Engineer: The target is a DUF86 domain-containing protein from Pseudomonadota: MNKKQLRVPDRIQHMLEAVDNINLDIGNLTEEQFLADGKTQRAVIESIIVIGEAANRIMGLDPTIEQNHQEIWQQLRDAYEMRIVLTHEYFRVDPTIVWTTVKNHIPQLAHLLSRFCSDNYQSGCQ

The starting nanobody is: QVQLQESGGGLVQAGGSLRLSCAASGNTYSISAMGWYRQAPGKEREFVAAIFRFGTTGYADSVKGRFTISRDNAKNTVYLQMNSLKPEDTAVYYCASIANDYWGQGTQVTVSS

Predicted starting complex, target first:
């Protein structure tokens, strides 16, 4: 197994673990409850940042994903750019956008990356 | 490869309005979040506004309430509506990806008093 085959699955697993943490932290909260819960917001934001950092490392490790797996590449790019927004001093994080990310984008990212890992790096994906 | 092309700059009197456009072409599936930056003569380039593919927006404090960023994903185009323009807004305005790996050529905005 070459370096990208070993390192890409590890980064995908880091992302999926962070997704699991988001799901645990959110639990059964409604949007209204989440918007009033600064502690849960901060925990979820940290996990989204972890996801974005791992996404950036994957894109660096295997740039061929851009042309060969365009849907995956778009998801990785979105995740990385969300990290930039969440960590950049000029953005004021709106908790409704964090909620939207968790509900509308994170599940698709996790599903697609889990399948991608299984299809392309079987021994590294459980 | 992505190419970004700004348009809509020009000369306007203080208090006026301009709408800037940024058209993306090429491998546009690689672009998610886009922004506007500006550079006045003798100054460092500064962030103005950004918009995510999902619609989230962010603004520099100096433009908040006066500028509005929007996007049309079908046209791969981002817009900056600039209202209540001040001489301090005079700069070359650049469209860029939020990761700063793609930049346009810039469009001049000049606000006269």
């Amino acid at each position: 197994m070459n370096k990208k085959q070993l390192r890409v699955p590890d980064r995908i697993q880091h992302m999926l673990e962070a997704v699991d943490n988001i799901n645990l932290d959110i639990g059964n909260l409604t949007e209204e409850q989440f918007l009033a819960d600064g502690k849960t917001q901060r925990a979820v934001i940290e996990s989204i940042i972890v996801i974005g950092e791992a996404a950036n490392r994957i894109m660096g490790l295997d740039p061929t994903i851009e042309q060969n797996h365009q849907e995956i590449w778009q998801q990785l790019r979105d995740a990385y750019e969300m990290r930039i927004v969440l960590t950049h001093e000029y953005f004021r994080v709106d908790p409704t956008i964090v909620w939207t990310t968790v509900k509308n984008h994170i599940p698709q990212l996790a599903h697609l990356l889990s399948r991608f890992c299984s299809d392309n790096y079987q021994s590294g994906c459980q | 490869q992505v190419q970004l092309q700004e348009s809509g700059g020009g000369l306007v009197q203080a208090g006026g309005s301009l709408r800037l456009s940024c058209a993306a072409s090429g491998n546009t599936y690689s672009i998610s979040a886009m922004g506007w930056y500006r550079q006045a003569p003798g100054k460092e380039r500064e962030f103005v506004a950004a918009i995510f593919r999902f619609g989230t927006t962010g603004y520099a404090d100096s433009v908040k309430g006066r500028f509005t960023i929007s996007r049309d994903n079908a046209k791969n185009t981002v817009y900056l509506q600039m209202n209540s323009l001040k001489p301090e807004d005079t700069a070359v305005y650049y469209c860029a990806s939020i990761a700063n790996d793609y930049w346009g050529q810039g469009t001049q905005v000049t606000v006269s008093s």

Analyst: All structures and binding effects here are computed predictions, not measurements.

Engineer: Numbering sequentially along each chain, does the binder mutation p.Arg53His improve predicted affinity?

Analyst: No, predicted affinity is about steady. In CDR2, Arg53 rests against target Gln74 and forms a salt bridge with target Asp78. The shorter, mostly neutral histidine keeps only the Gln74 contact. The contacts don't explain why that costs so little. The starting design remains the running best.

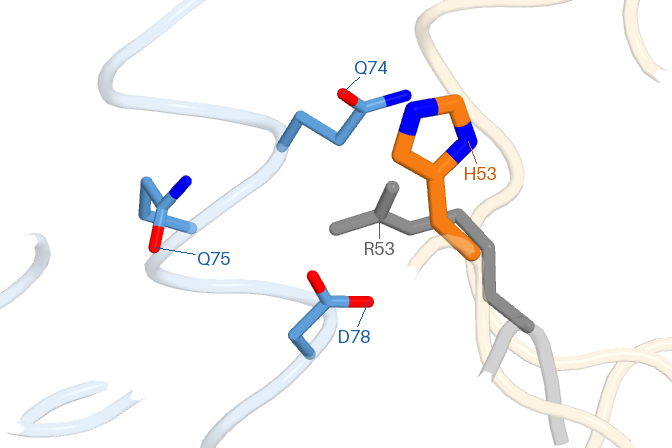
Binder mutation p.Arg53His, with the old side chain gray, the new one orange, and target Gln74, Gln75 and Asp78 blue. Throughout, dashed lines are the polar contacts of just the one model drawn; a bond that most other predictions lack is treated as absent in the text.

Engineer: Suppose p.Ser32Ile and p.Ala33Thr are present. Is a poorer binder predicted?

Analyst: Yes, a far poorer one. In CDR1, Ser32 hydrogen-bonds to target Asp78, and both original residues bond through their backbones to target Glu81. The variant cannot be placed reliably on the target. Branched side chains may crowd this close polar fit, though neither mutation is isolated.

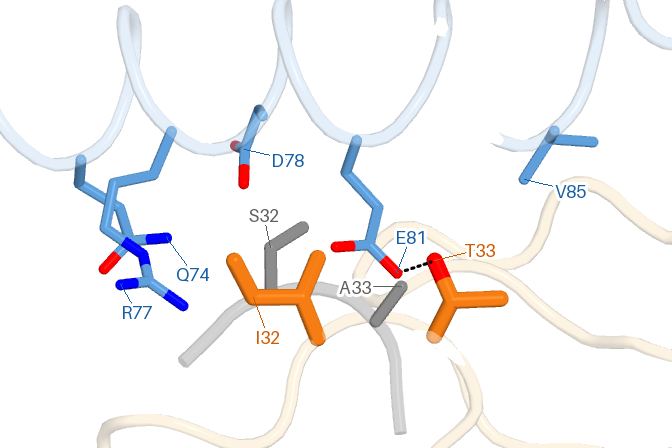
Mutations p.Ser32Ile and p.Ala33Thr near target Arg77, Asp78, Glu81 and Val85.

Engineer: Might the p.Thr56Ile variant be expected to bind more poorly?

Analyst: No, it should bind better. Thr56 in CDR2 contacts only target Ile97, while isoleucine also reaches target Met82 and Phe91. Trading a hydroxyl for more hydrocarbon probably suits this greasy patch. This becomes the running best, so p.Thr56Ile carries forward.

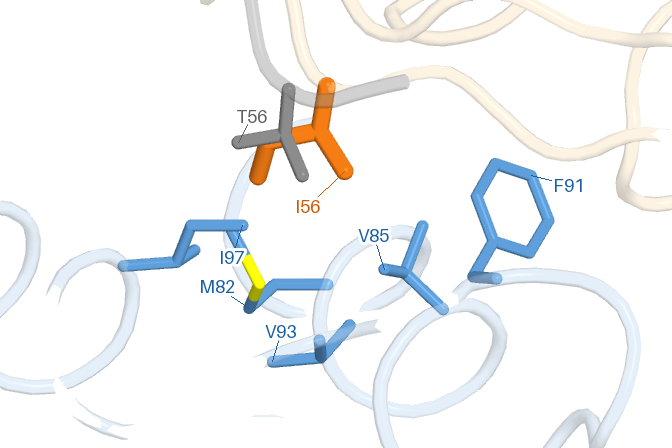
Mutation p.Thr56Ile among target Met82, Val85, Phe91 and Ile97.

Engineer: Is the version with p.Ser30Arg and p.Ala33Val predicted to bind better than the running best?

Analyst: No, it's modelled as a poorer binder. Ser30 in CDR1 hydrogen-bonds to target Glu66 and Trp73. Arginine exchanges those bonds for a salt bridge to Glu66, and binder Val33 adds packing against target Glu81 and Val85. However, binder Tyr29 loses its hydrogen bonds to target Gln70 and the Glu66 backbone. The losses may outweigh the gains.

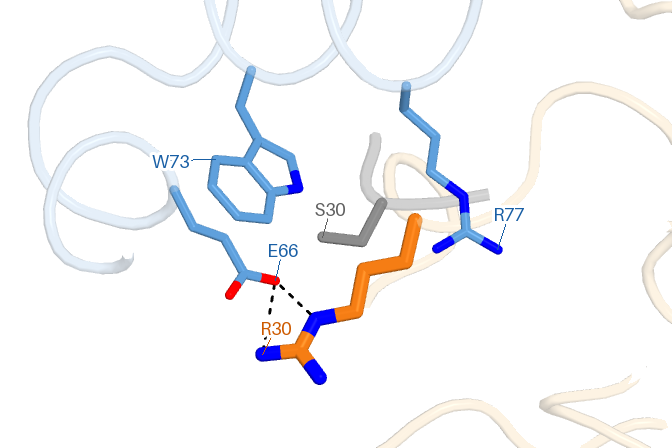
Mutation p.Ser30Arg beside target Glu66, Trp73 and Arg77.

Engineer: With binder Ile56 now in place, does p.Arg53His improve predicted affinity?

Analyst: No, predicted affinity drops. Histidine touches target Asp78 without the salt bridge, and binder Ser32 and Tyr59 lose hydrogen bonds to the backbones of target Asp78 and Tyr90, respectively. The bridge also disappears in the first step without a clear penalty, so the cost seems to depend on the surrounding interface.

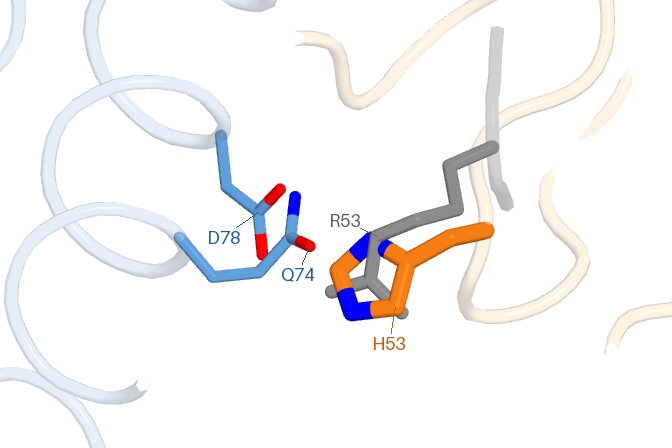
Mutation p.Arg53His beside target Gln74 and Asp78.

Engineer: Suppose p.Ser30Arg is the only mutation in this step. Is the binder expected to become poorer?

Analyst: Yes, much poorer in the prediction. Arginine keeps the backbone bond to target Arg77 and leans on target Trp73, but serine's side-chain hydrogen bonds vanish. Binder Tyr29 and Ser32 lose hydrogen bonds too, suggesting that the long side chain unsettles its CDR1 neighbors.

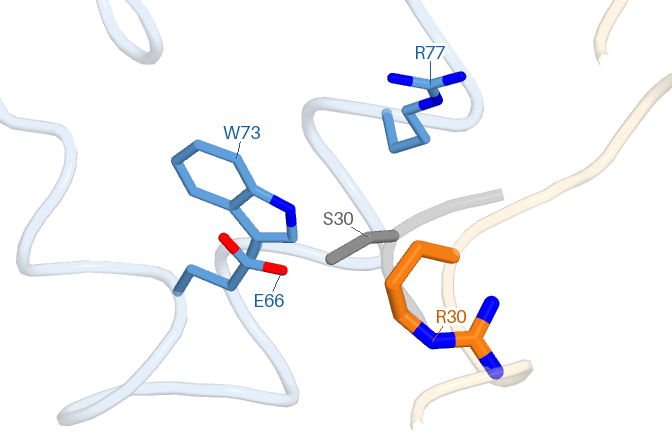
Mutation p.Ser30Arg with target Glu66, Trp73 and Arg77.

Engineer: Might a variant with p.Ser30Ala and p.Thr57Trp be expected to bind more poorly?

Analyst: Yes, poorer binding is expected. Alanine is small but lacks the hydroxyl that bonds to target Glu66 and Trp73. In CDR2, Thr57 only grazes target Phe91 and Arg92, whereas tryptophan lies against target Val85 and Ile97. Meanwhile, binder Ile56 loses contact with target Met82. Either mutation could be responsible.

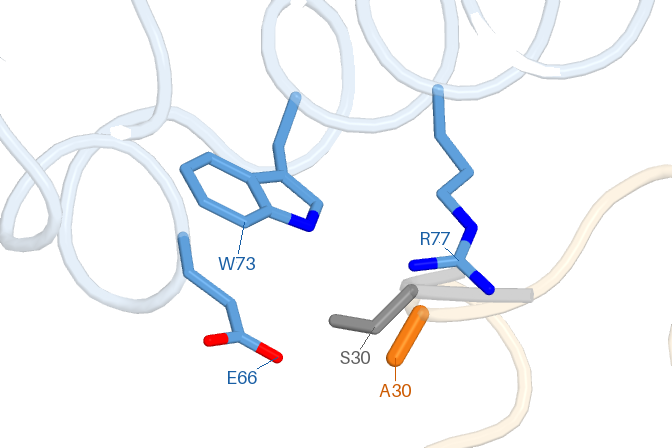
Mutation p.Ser30Ala beside target Glu66, Trp73 and Arg77.

Engineer: Is the version with p.Arg53Lys and p.Asp101Gln a better predicted binder than the running best?

Analyst: No, it's predicted to be far poorer, with no dependable bound arrangement. Binder Arg53 normally pairs with target Asp78, and Asp101 in CDR3 with target Arg77. Lysine keeps the positive charge but changes its geometry, while glutamine removes the negative charge. Disturbing both salt bridges together may be too much.

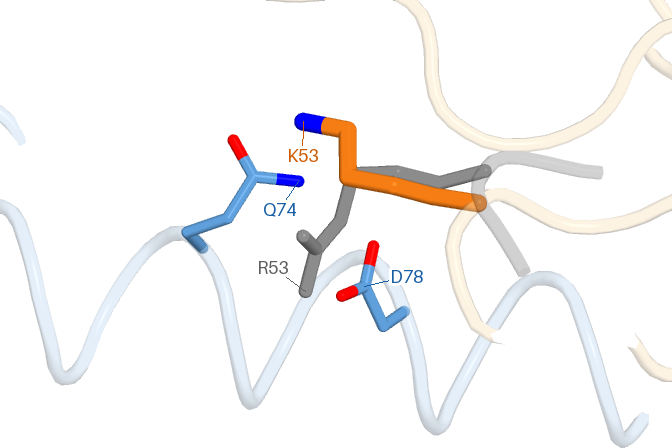
Mutation p.Arg53Lys near target Gln74 and Asp78.

Engineer: Does p.Ser30Gln improve the computed affinity?

Analyst: No, computed affinity drops. Glutamine still hydrogen-bonds to target Glu66, but the bond to target Trp73 goes, as does binder Tyr29's bond to target Gln70. Polarity alone seems insufficient here, and serine's short reach probably matters too.

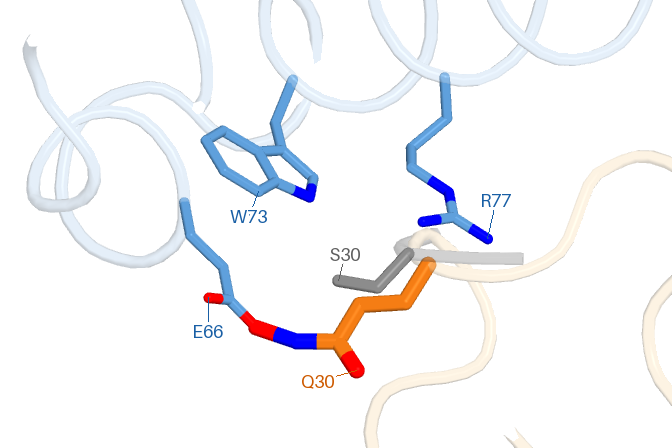
Mutation p.Ser30Gln beside target Glu66, Trp73 and Arg77.

Engineer: Suppose p.Ser30Arg comes with p.Ile56Val. Is a poorer binder predicted?

Analyst: Yes, a poorer one. Binder Arg30 forms a salt bridge with target Glu66, but binder Tyr29 again loses hydrogen bonds. The shorter valine keeps target Ile97 and picks up target Thr100 while giving up Met82 and Phe91 in the hydrophobic patch. The contacts don't clearly explain why the pair fares less badly than arginine alone.

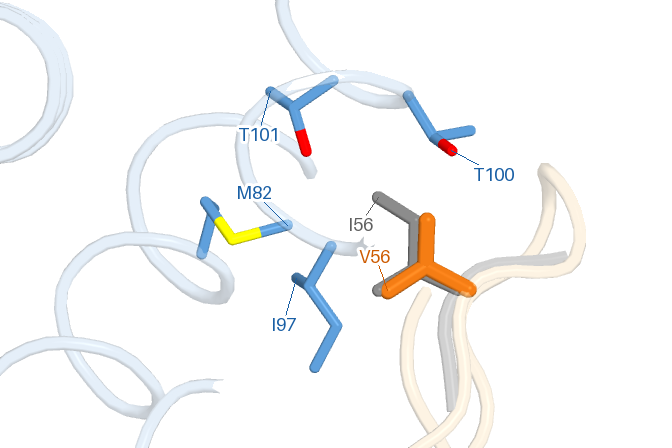
Mutation p.Ile56Val near target Met82, Ile97 and Thr100, with the old binder overlaid on the new pose.

Engineer: Might p.Ser32Lys with p.Ser97Tyr be expected to weaken binding?

Analyst: Yes, weaker binding is expected. Binder Ser32's hydrogen bonds to target Asp78 and Glu81 disappear. Despite those nearby acids, lysine ends up against target Arg77, where like charges probably repel. In CDR3, Ser97 just brushes that arginine, and tyrosine finds no lasting contact. Lysine looks the likelier cause, but this step doesn't isolate it.

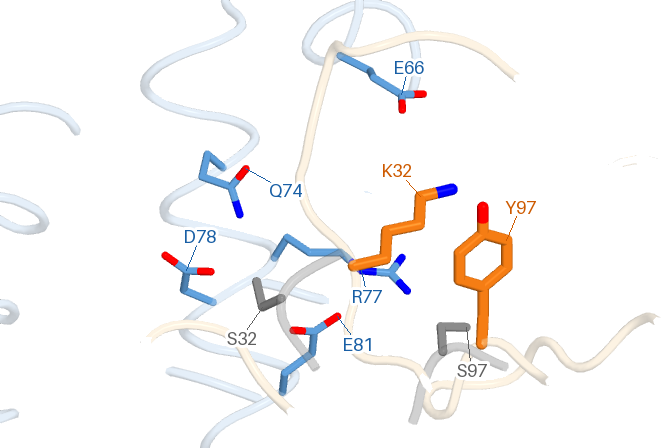
Mutations p.Ser32Lys and p.Ser97Tyr near target Arg77, Asp78 and Glu81.

Engineer: Is the p.Phe54Ser version predicted to bind better than the running best?

Analyst: No, it's a far poorer binder in the model. The ring of Phe54 in CDR2 lies against target Asp78 and His105, whereas serine scarcely reaches His105. Binder Ser30 and Ser32 also lose hydrogen bonds, so the ring may both cover target surface and steady the wider interface.

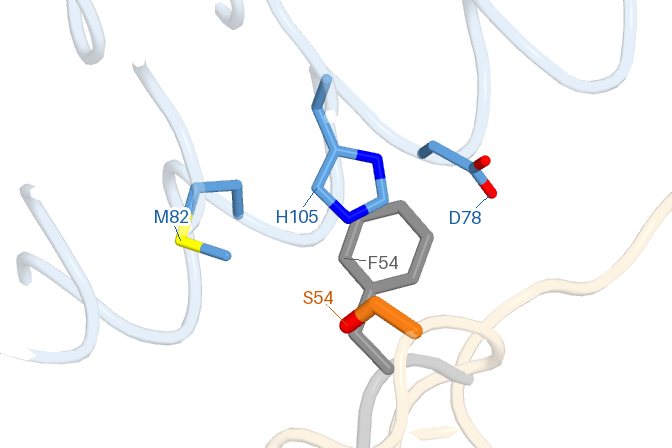
Mutation p.Phe54Ser near target Asp78, Met82 and His105.

Engineer: Does p.Gly58Asn raise the predicted affinity?

Analyst: No, predicted affinity falls. Gly58 in CDR2 lightly touches target Tyr90 and Phe91. Asparagine packs against Phe91, but binder Ala50 loses its own contact with that ring, and binder Ser32 loses its bond to the target Asp78 backbone. A side chain here may shift how the binder sits.

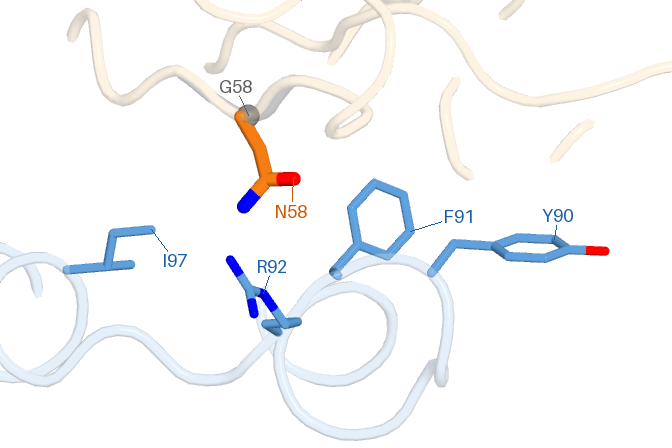
Mutation p.Gly58Asn near target Tyr90, Phe91 and Arg92, with the old binder overlaid on the new pose.

Engineer: Suppose p.Tyr29Asp and p.Gly58Ala are present. Is the modelled binder poorer?

Analyst: Yes, far poorer, and no trustworthy complex is predicted. Tyr29 in CDR1 spreads across target Glu66, Gln70, Trp73 and Gln74. Aspartate removes that aromatic surface and could repel Glu66. Alanine adds a methyl group near target Tyr90 and Phe91, and its share of the loss is unknown.

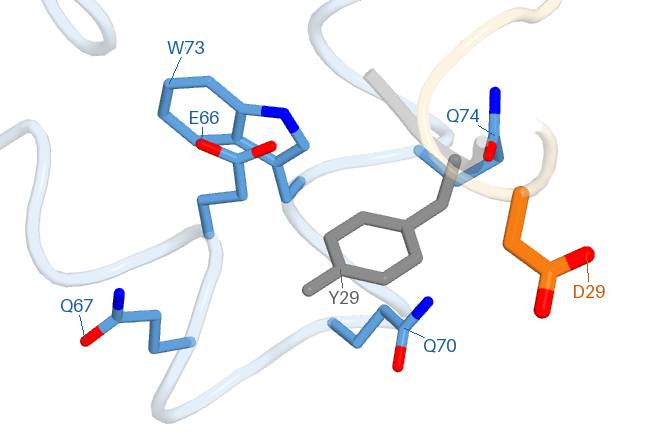
Mutation p.Tyr29Asp among target Glu66, Gln70, Trp73 and Gln74.

Engineer: Might the variant with p.Thr57Ala and p.Asn100Leu be expected to bind more poorly?

Analyst: No, it should bind better. Binder Ala57 only skims target Phe91, much as threonine does, and position 100 in CDR3 makes no consistent target contact as either residue. Binder Ile98 gains packing against target His88, so the benefit may be indirect, but the contacts don't establish a cause. Both mutations carry forward in the new running best.

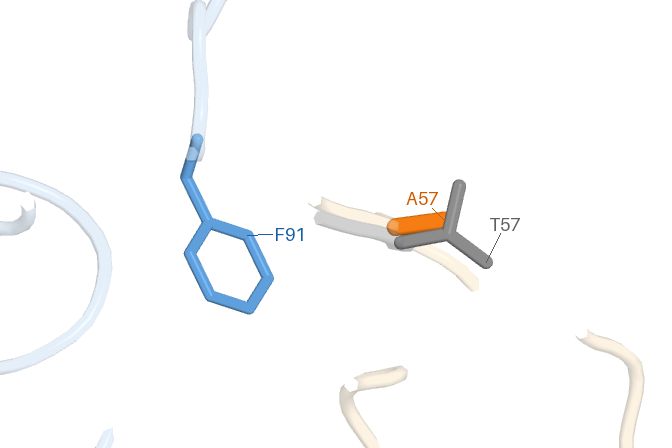
Mutation p.Thr57Ala beside target Phe91.

Engineer: Is the version with p.Tyr29Thr and p.Ala99Leu a better predicted binder than that running best?

Analyst: No, it's predicted to be much poorer, and its position on the target is uncertain. Threonine probably cannot match tyrosine's reach across target Glu66, Gln70, Trp73 and Gln74. Ala99 in CDR3 sits at the fringe of target Arg77, Tyr80 and Ile84, where leucine might be crowded. The effects can't be separated.

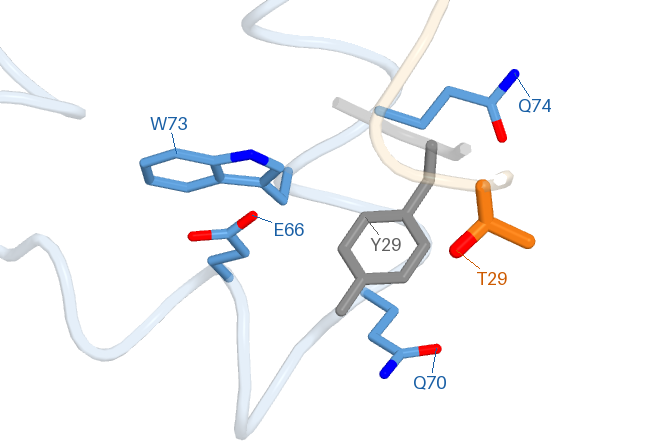
Mutation p.Tyr29Thr among target Glu66, Gln70, Trp73 and Gln74.

Engineer: Do p.Ser30Arg and p.Phe54Asn together improve predicted affinity?

Analyst: No, predicted affinity drops sharply. Binder Arg30 pairs with target Glu66 but loses even the backbone bond to target Arg77, and binder Tyr29 lets go of target Gln70. Asparagine gives up phenylalanine's packing and hardly meets target His105. This fits the earlier losses from changing either position alone.

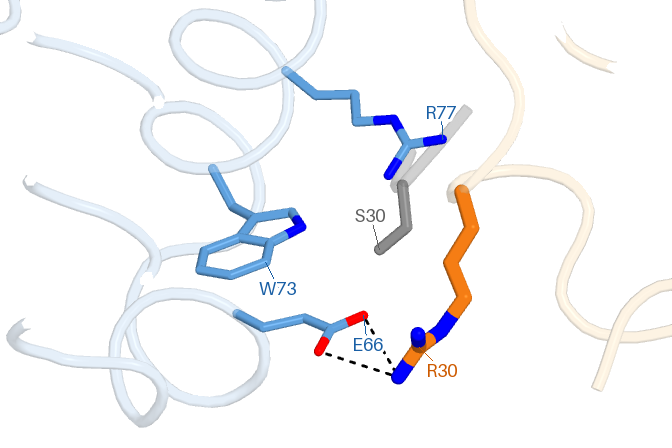
Mutation p.Ser30Arg near target Glu66, Trp73 and Arg77.

Engineer: Suppose p.Gly58Val is present. Is the binder expected to become poorer?

Analyst: Yes, a poorer one is predicted. Valine presses on target Phe91, which glycine only grazes, and binder Phe47, Phe54 and Ile56 gain contacts. Yet binder Tyr29 loses its bond to the target Glu66 backbone, and both it and Ser30 lose their hold on target Trp73. As with asparagine, local packing seems to come at CDR1's expense.

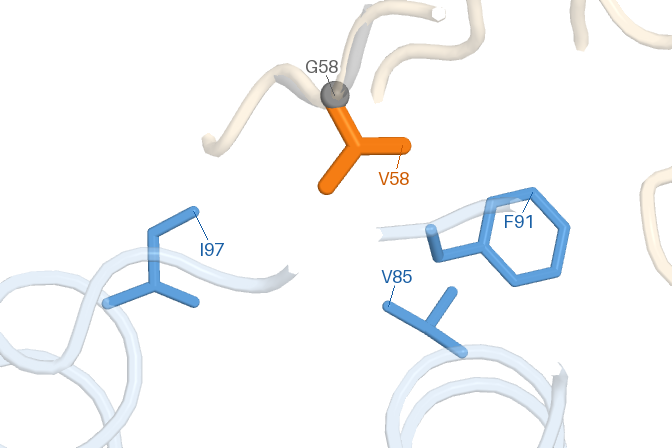
Mutation p.Gly58Val near target Val85, Phe91 and Ile97, with the old binder overlaid on the new pose.

Engineer: Which design is best overall?

Analyst: The one carrying p.Thr56Ile, p.Thr57Ala and p.Asn100Leu. It is predicted to bind far better than the start, with a confidently modelled interface. Its sequence is: QVQLQESGGGLVQAGGSLRLSCAASGNTYSISAMGWYRQAPGKEREFVAAIFRFGIAGYADSVKGRFTISRDNAKNTVYLQMNSLKPEDTAVYYCASIALDYWGQGTQVTVSS

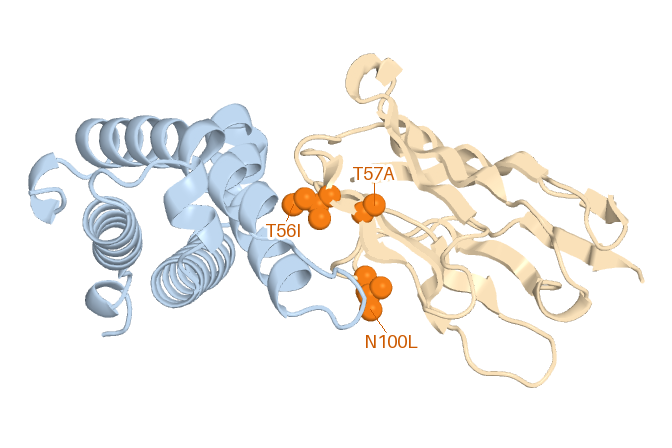
The final complex, with the target pale blue, the binder pale orange and the side chains that differ from the start as orange spheres.

Engineer: What does this target want from a binder?

Analyst: In CDR1, the predictions favor aromatic Tyr29 lying along the target helix around Gln70, plus small hydroxyl side chains: Ser30 for target Glu66 and Trp73, and Ser32 for target Asp78. In CDR2, they favor Phe54's ring against target His105, hydrophobic Ile56 against target Met82, Phe91 and Ile97, and glycine at 58. They also support keeping binder Arg53 and Asp101 opposite target Asp78 and Arg77, although Asp101 is never changed alone.

Binder Ala57 and Leu100 are supported only as a pair. Binder Phe47, Phe52 and Ile98 supply further packing, and Asp61 a salt bridge to target Arg92, but no step varies them.

The predictions argue against shrinking the binder's aromatics at 29 and 54, enlarging its serines at 30 and 32, or adding bulk at 58. They favor new hydrophobic contact that leaves the CDR1 hydrogen bonds intact.